# Redesigning a minibinder against a LexA repressor DNA-binding domain-containing protein

The surface covered by this binder was a largely hydrophobic, helical patch, rimmed with charged side chains, near the C-terminal end of the target. That target was a LexA repressor DNA-binding domain-containing protein from Enterobacteriaceae, and the minibinder had 66 residues.

Target sequence: MNSTSALTARQQEVLDMLADFQRRNGYPPTQKEVAQLMGAASPNAATDMLRKLEKKGAISLSKGVARGITINGIAKEDEAVSLLRAMVEGEAKSRDRAVAFLRARGAIA

Starting binder sequence: MDEFLARLAAALQSEELSRRFGRALRRFIRRNIPDEEDRRIFRLAIDEVFEILRDRFRRRRRRADD

Folding the sequences together gives this model.
Amino acid sequence: MNSTSALTARQQEVLDMLADFQRRNGYPPTQKEVAQLMGAASPNAATDMLRKLEKKGAISLSKGVARGITINGIAKEDEAVSLLRAMVEGEAKSRDRAVAFLRARGAIA
Amino acid sequence: MDEFLARLAAALQSEELSRRFGRALRRFIRRNIPDEEDRRIFRLAIDEVFEILRDRFRRRRRRADD
């Protein structure tokens, strides 16, 4: 079965909001902040949306953590692009970042 | 640098362009990074980065093929 879970237009819009918030701030929004981004009147609407996104595999939610939203796949791609940029620009820590990246993926010891 | 990101985004939409961009990056590393171990580390990192990025592309292609 092709497991590409089609997000509704609204679900995709909310996912984009989460990604943009995380890119700007360096951490994911709280559920209250998600409600504010969505323009929702109640936190229940945000909670319901986040559960739908999790059910479709777009995010992971950690219990008991205020900023426990993890965007599956997007953070990894953003970090990969950032590492490419650092290596090309010759940034001083790019070697250390490359080593850490490779170890995390099991490509080197 | 905005141009670099635009070229990268375009390369990620095509498997052929991605391979060509990856080869150019490896050539750039060989020419500009003097230490052999650093070059090895960067080549391996480029390979892994492009695996992550191609996996996204493959998922989009599988949907289209079905």

The binder's third helix made most of the initial contacts. Its I41, F42, L44, A45, V49 and F50 covered a stretch including target L84, M87, A98, F101 and L102, while its D38, E48 and R56 formed salt bridges with target R95, R105 and E77, respectively. The N-terminus and the first two helices reached the area around target V81 and V88.

Every structure and outcome here was computed, and none was measured in a laboratory. Each trial altered the running best, which at first was the starting design.

## Trial 1: D65A

The binder with D65A was predicted to bind about as avidly as the running best. Position 65, at the end of the third helix, had no steady target contact as either aspartate or alanine, so removing its charge broke no interaction. The change was not kept.

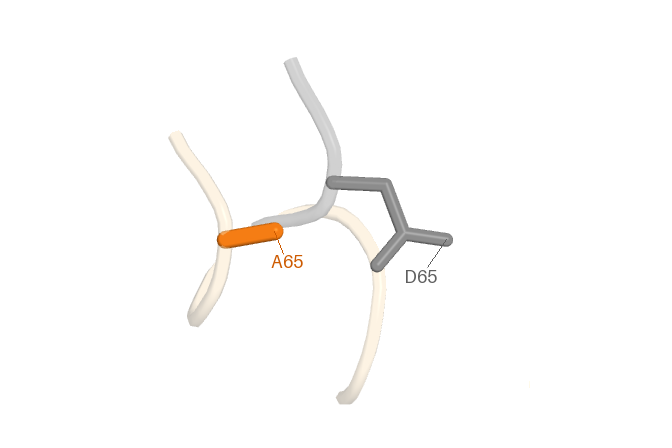
Binder change D65A, with no target residue near enough to draw; close-ups show old side chains in gray, new ones in orange and target residues in blue. Here and below, any dashes link polar atoms that lie close in one sampled model; the description keeps to bonds found in a majority of the models.

## Trial 2: L25I and A45F

Here L25I and A45F were examined together. Predicted binding was greatly diminished, and the binder could no longer be placed with confidence. Binder L25, in the second helix, had grazed target L84 and V88, while A45 had rested against target M87 and L102. A phenyl ring may not fit where a methyl group sat, although L25I could share the blame. Both were discarded.

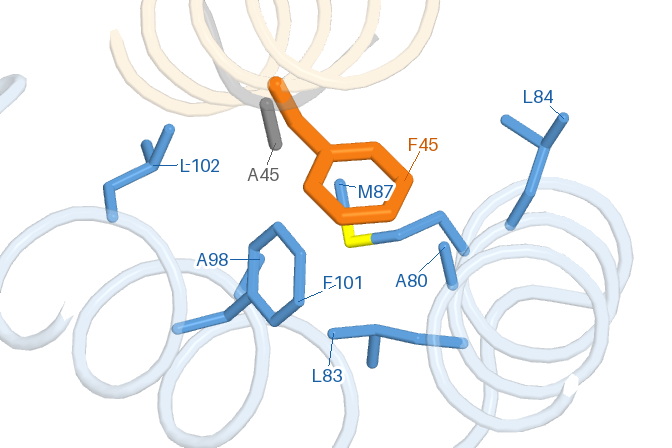
Binder change A45F among target residues including L84, M87, A98, F101 and L102.

## Trial 3: I41S and D66H

Judged against the running best, I41S with D66H conferred far weaker predicted binding, with no reliable binding geometry. Binder I41 had covered target A98 and V99, whereas the terminal D66 had no lasting partner. Replacing a hydrophobic contact with small, polar serine was the likelier cause, but it was not tested alone. Neither change was kept.

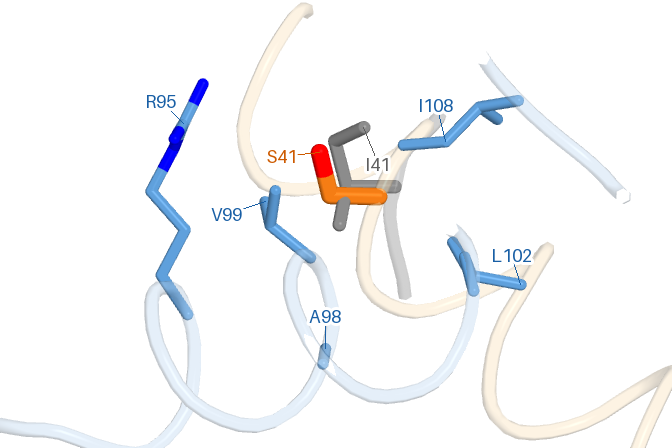
Binder change I41S, laid onto the earlier design's pose, near target R95, A98, V99, L102 and I108.

## Trial 4: M1S

Against the target, M1S made for a better binder in the prediction. The N-terminal methionine had lain against target R85 and E89, while serine only brushed E89. A small polar residue may suit this charged rim, but the reduced contact did not itself explain the gain. M1S entered the running best.

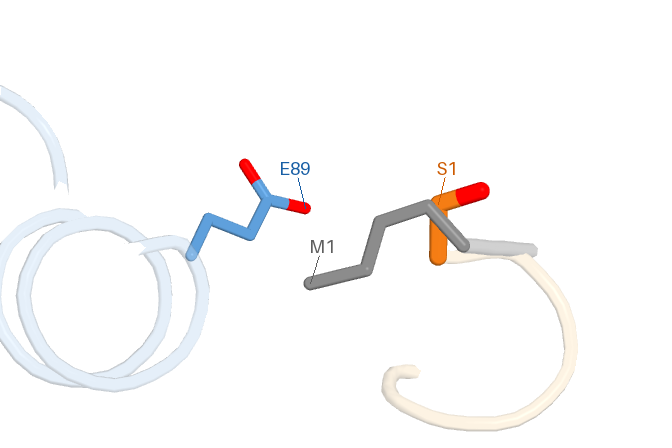
Binder change M1S beside target E89, with the old binder laid onto the new pose.

## Trial 5: L25F and L44I

When L25F and L44I were made in this binder, expected binding went down. Binder F25 extended the leucine's contact with target L84 to M87 and V88, and I44 kept target L102 while adding I108. Touching more of the target was thus no guarantee of improvement. The ring or the branched isoleucine may have fitted awkwardly, and the pair was dropped.

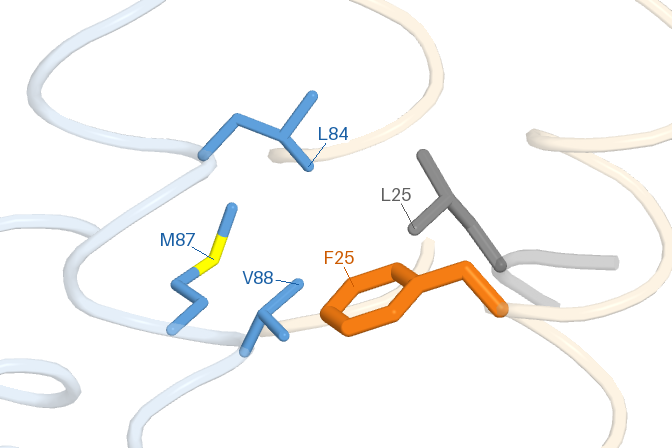
Binder change L25F with target L84, M87 and V88.

## Trial 6: R60Q and R63K

In simulations of the complex, the variant with R60Q and R63K was predicted to bind about as favorably as the running best. Late in the third helix, Q60 removed a positive charge that had been close to target R23. K63 formed a salt bridge with target D20, where arginine had made no steady contact. These peripheral charges may have been too exposed to water to matter much, and neither change was retained.

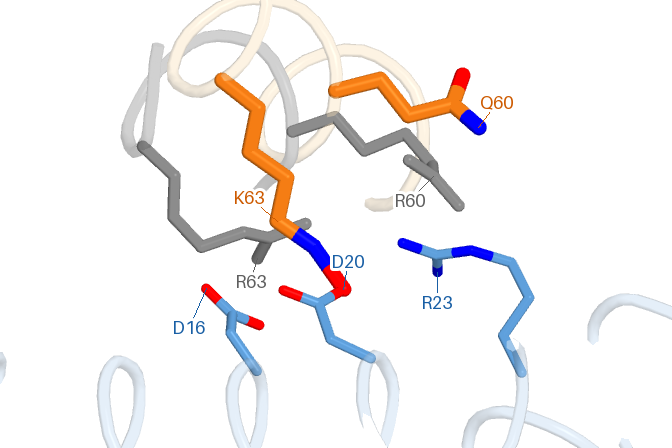
Binder changes R63K and R60Q near target D16, D20 and R23, with the old binder laid onto the new pose.

## Trial 7: F42Y and V49A

The binder with F42Y and V49A was expected to bind more avidly than the running best. Tyrosine preserved the phenylalanine's contacts with target M87, S94, R95 and A98, and added hydrogen bonds to S94 and the backbone of R95. Alanine, though smaller than valine, still met target A80, L84 and F101.

Nearby, binder I46 took over from A45 against target M87, while binder F50 and L53 settled against target L84 and A80, respectively. The hydrogen bonds, a closer fit of the helix, or both could have helped. Both changes were carried forward.

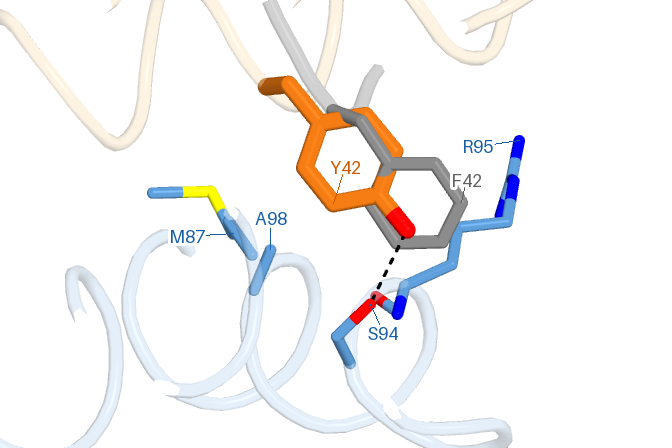
Binder change F42Y with target M87, S94, R95 and A98.

## Trial 8: S1G and I41Y

Here S1G was examined with I41Y, and predicted binding was diminished. In the running best, binder S1 now made a backbone hydrogen bond to target E89, which glycine reduced to a glancing contact. Binder Y41 kept target V99 and reached R95 and I108, but lost A98. Target A98 also exchanged binder Y42 for A45. Either the looser terminus or the bulky ring could have been responsible, and both were rejected.

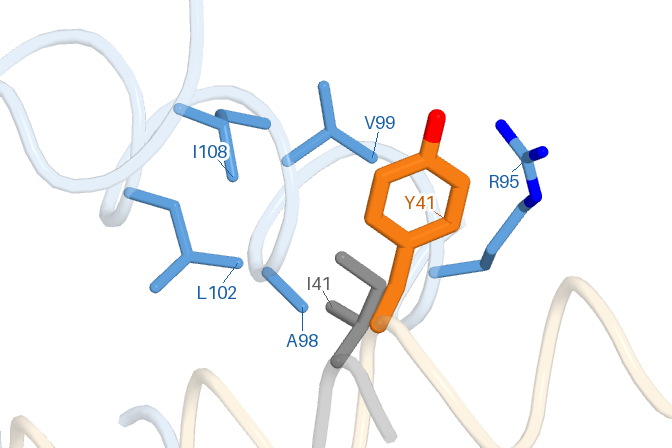
Binder change I41Y with target R95, A98, V99, L102 and I108.

## Trial 9: L5R

Judged against the running best, L5R conferred little change in predicted binding. This first-helix leucine had only skimmed target V81 and R85, whereas arginine formed a salt bridge with target E89. Binder Y42 and L53 lost their respective contacts with target A98 and A80, perhaps offsetting the new charge pair. L5 stayed.

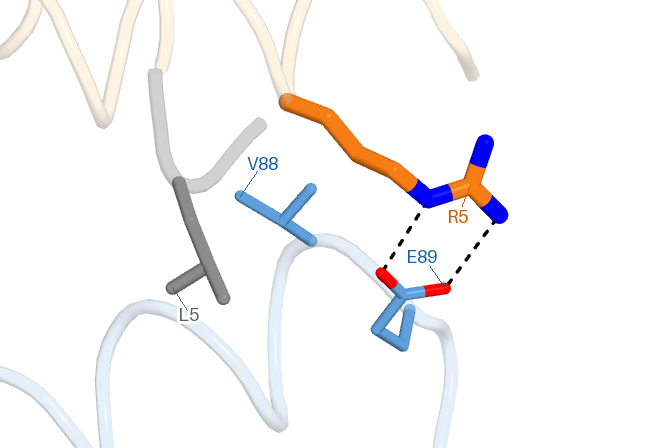
Binder change L5R near target V88 and E89, with the old binder laid onto the new pose.

## Trial 10: A49I

Against the target, A49I made for an essentially unchanged binder in the prediction. Isoleucine added target L83 to the alanine's contacts with A80, L84 and F101, and binder A45 regained target M87. However, binder F50 left target L84, and binder L53 left target E77 and A80. The larger side chain seemed to trade its neighbors' contacts for its own, and A49 was retained.

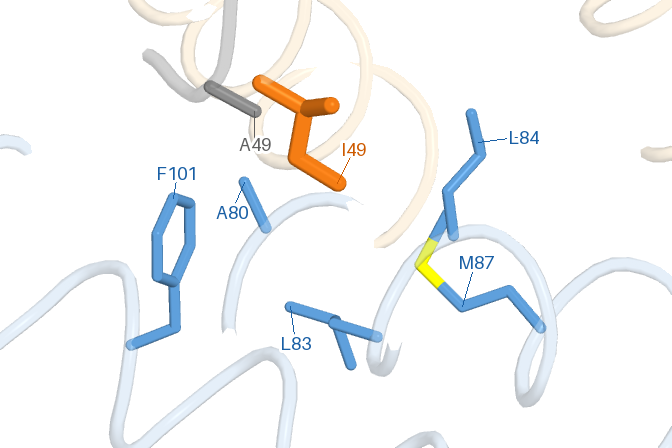
Binder change A49I with target A80, L83, L84, M87 and F101.

## Trial 11: F4L

When F4L was made, expected binding stayed roughly put. Binder F4 had rested on target L84 and R85, while leucine met V88. Among other rearrangements, binder L5 gained target V88 and E89, and binder L8 moved from target V81 to L84. The first helix apparently had more than one comparable way to cover this surface. F4L was not kept.

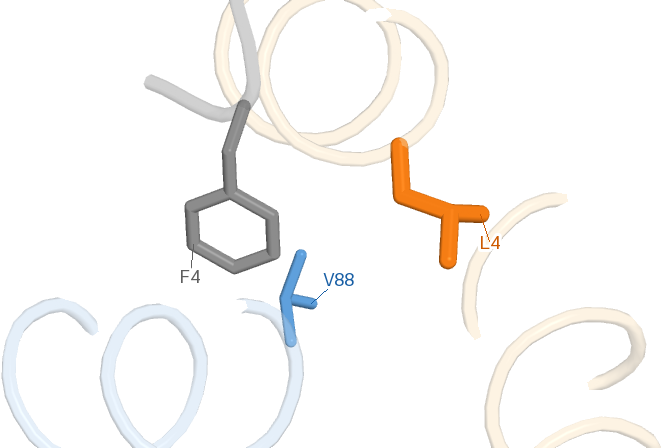
Binder change F4L beside target V88, with the old binder laid onto the new pose.

## Trial 12: S1P

In simulations of the complex, the S1P variant was predicted to bind less favorably than the running best. Serine's backbone hydrogen bond to target E89 disappeared, proline found no steady contact, and binder Y42 lost target A98. Proline's ring may have constrained the terminus unhelpfully, although methionine had also fared worse than serine without such a ring. S1 remained.

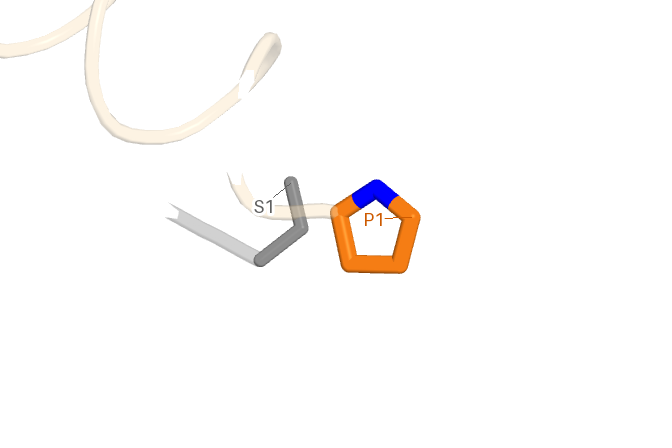
Binder change S1P, with the old binder laid onto the new pose and no target residue near enough to draw.

## Trial 13: Y42R

The binder with Y42R was predicted to bind about as avidly as the running best. Arginine still lay against target M87, S94 and R95 and hydrogen-bonded to S94, but lost A98 and the bond to the R95 backbone. Binder A45 picked up target A98. A long side chain with a polar tip could apparently stand in for the ring. With no clear gain, Y42 stayed.

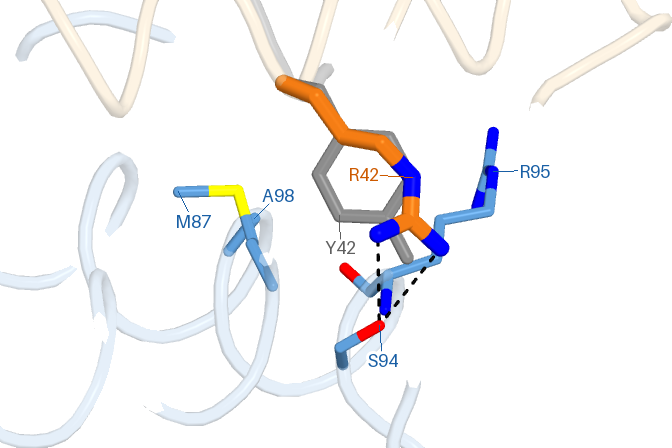
Binder change Y42R with target M87, S94, R95 and A98.

## Trial 14: L8F and R56M

Here L8F and R56M were examined together, and predicted binding was enhanced. In the first helix, F8 covered target L84 as well as the V81 that leucine had touched. In the third, M56 stayed against target E77 but gave up the arginine's salt bridge.

The binder also shifted on the target. Its L5, L12 and F21 gained target E89, V81 and V88, respectively, while its F4 left target L84 and R85 and its F28 left target V88. Better hydrophobic coverage was a plausible explanation, but neither change could be credited alone. Both were carried forward.

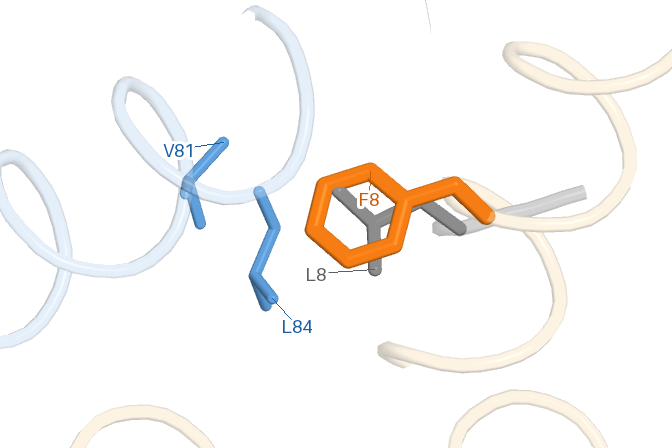
Binder change L8F with target V81 and L84, with the old binder laid onto the new pose.

## Trial 15: F21A

Judged against the running best, F21A conferred no appreciable change in predicted binding. Removing this second-helix ring ended its contact with target V88. Binder L25 then met target M87 and V88, and binder L12 reached target L84, so neighbors may have compensated. F21 was retained.

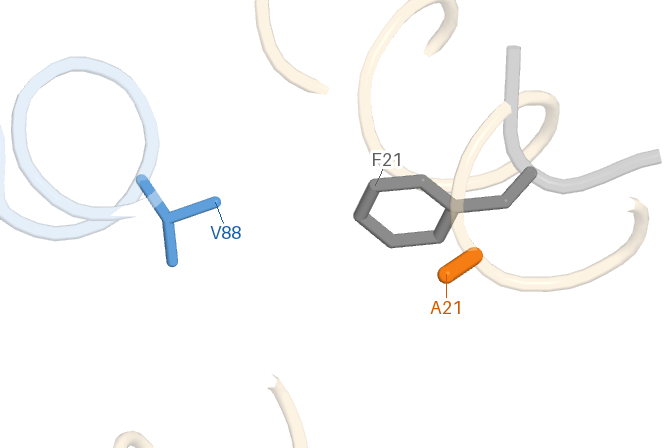
Binder change F21A beside target V88.

## Trial 16: G22R

Against the target, G22R made for a better predicted binder. Neither glycine nor arginine at this second-helix position touched the target steadily, and the only new contact was between binder R59 and target Q12. The contacts therefore offered little explanation. Arginine favors a helix more than glycine does, so it may have steadied the binder's fold. G22R joined the running best.

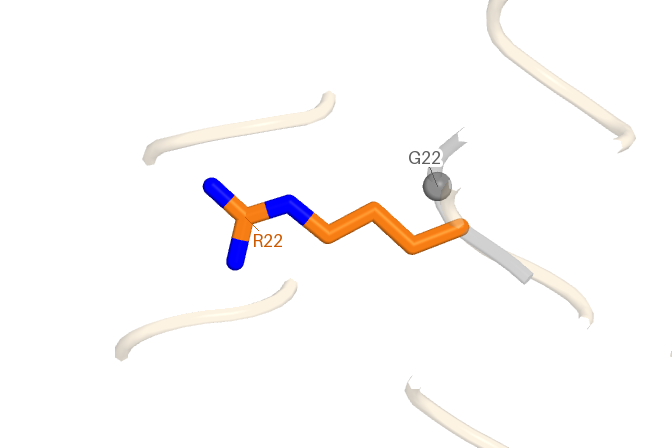
Binder change G22R, with no target residue near enough to draw.

## Trial 17: S14N

When S14N was made, expected binding stayed about where it was. This exchange of small polar residues lay in the loop between the binder's first two helices, and neither had a lasting target contact. It was not kept.

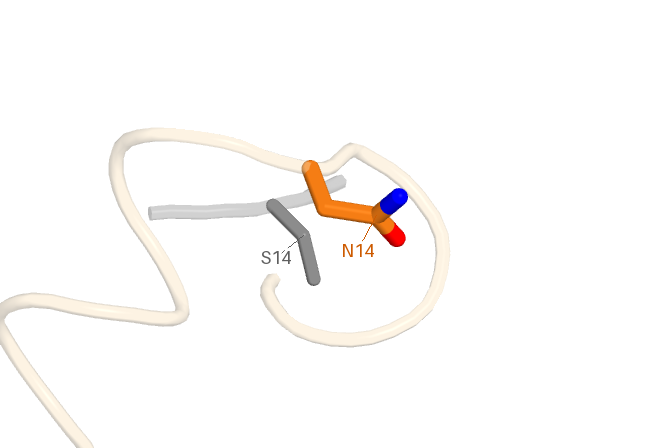
Binder change S14N, with no target residue near enough to draw.

## Trial 18: D66Q

In simulations of the complex, the D66Q variant was expected to bind about as favorably as the running best. The terminal aspartate had no steady partner, and neutral glutamine merely grazed target A9, probably too lightly to matter. D66 stayed.

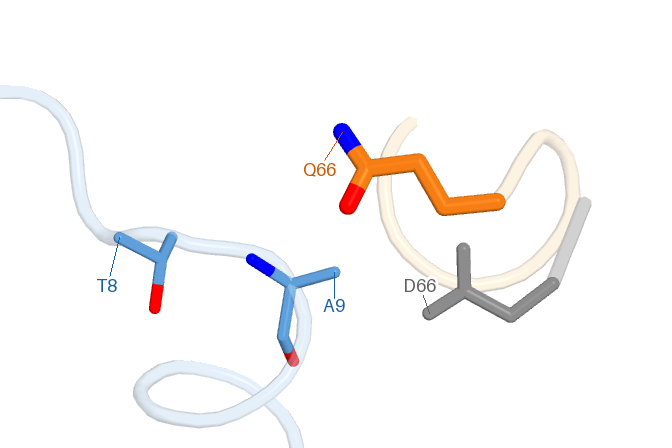
Binder change D66Q near target T8 and A9, with the old binder laid onto the new pose.

## The resulting design

The best design overall came from trial 16 and carried M1S, L8F, G22R, F42Y, V49A and R56M. It was predicted to bind far better than the starting design, and its interface was modelled with confidence.

Final binder sequence: SDEFLARFAAALQSEELSRRFRRALRRFIRRNIPDEEDRRIYRLAIDEAFEILRDMFRRRRRRADD

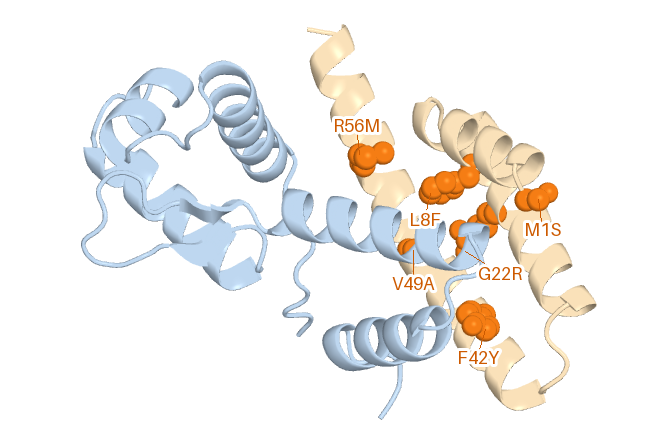
The whole final complex, with the target in pale blue, the binder in pale orange and side chains that differ from the start as orange spheres.

## What this target wants from a binder

The predictions favored a third helix fitted closely to the target's hydrophobic patch. Binder I41, L44 and A45 covered target A98, V99 and L102, while binder I46, A49, F50 and I52 covered target A80, L84, M87 and F101. These positions suited nonpolar side chains, with alanine or isoleucine serving equally at 49. At 42, tyrosine and arginine performed alike, each combining nonpolar contact with a hydrogen bond to target S94.

Binder L5, F8, L12 and F21 extended the hydrophobic cover over target V81, L84 and V88, although F21 was dispensable. At the rim, binder D38 and E48 kept their salt bridges with target R95 and R105, but were never varied. Binder M56 lay against target E77, which now paired with binder R59. The predictions also favored serine at binder position 1 and arginine over glycine at 22.

Proline at binder position 1 was disfavored on its own. Phenylalanine at 45 and serine at 41 each appeared in a pair with a large predicted loss, making them the main changes to avoid, though neither was isolated. The pairs L25F with L44I and S1G with I41Y were also disfavored. New salt bridges at the rim and changes to the binder's C-terminal tail brought no clear predicted benefit.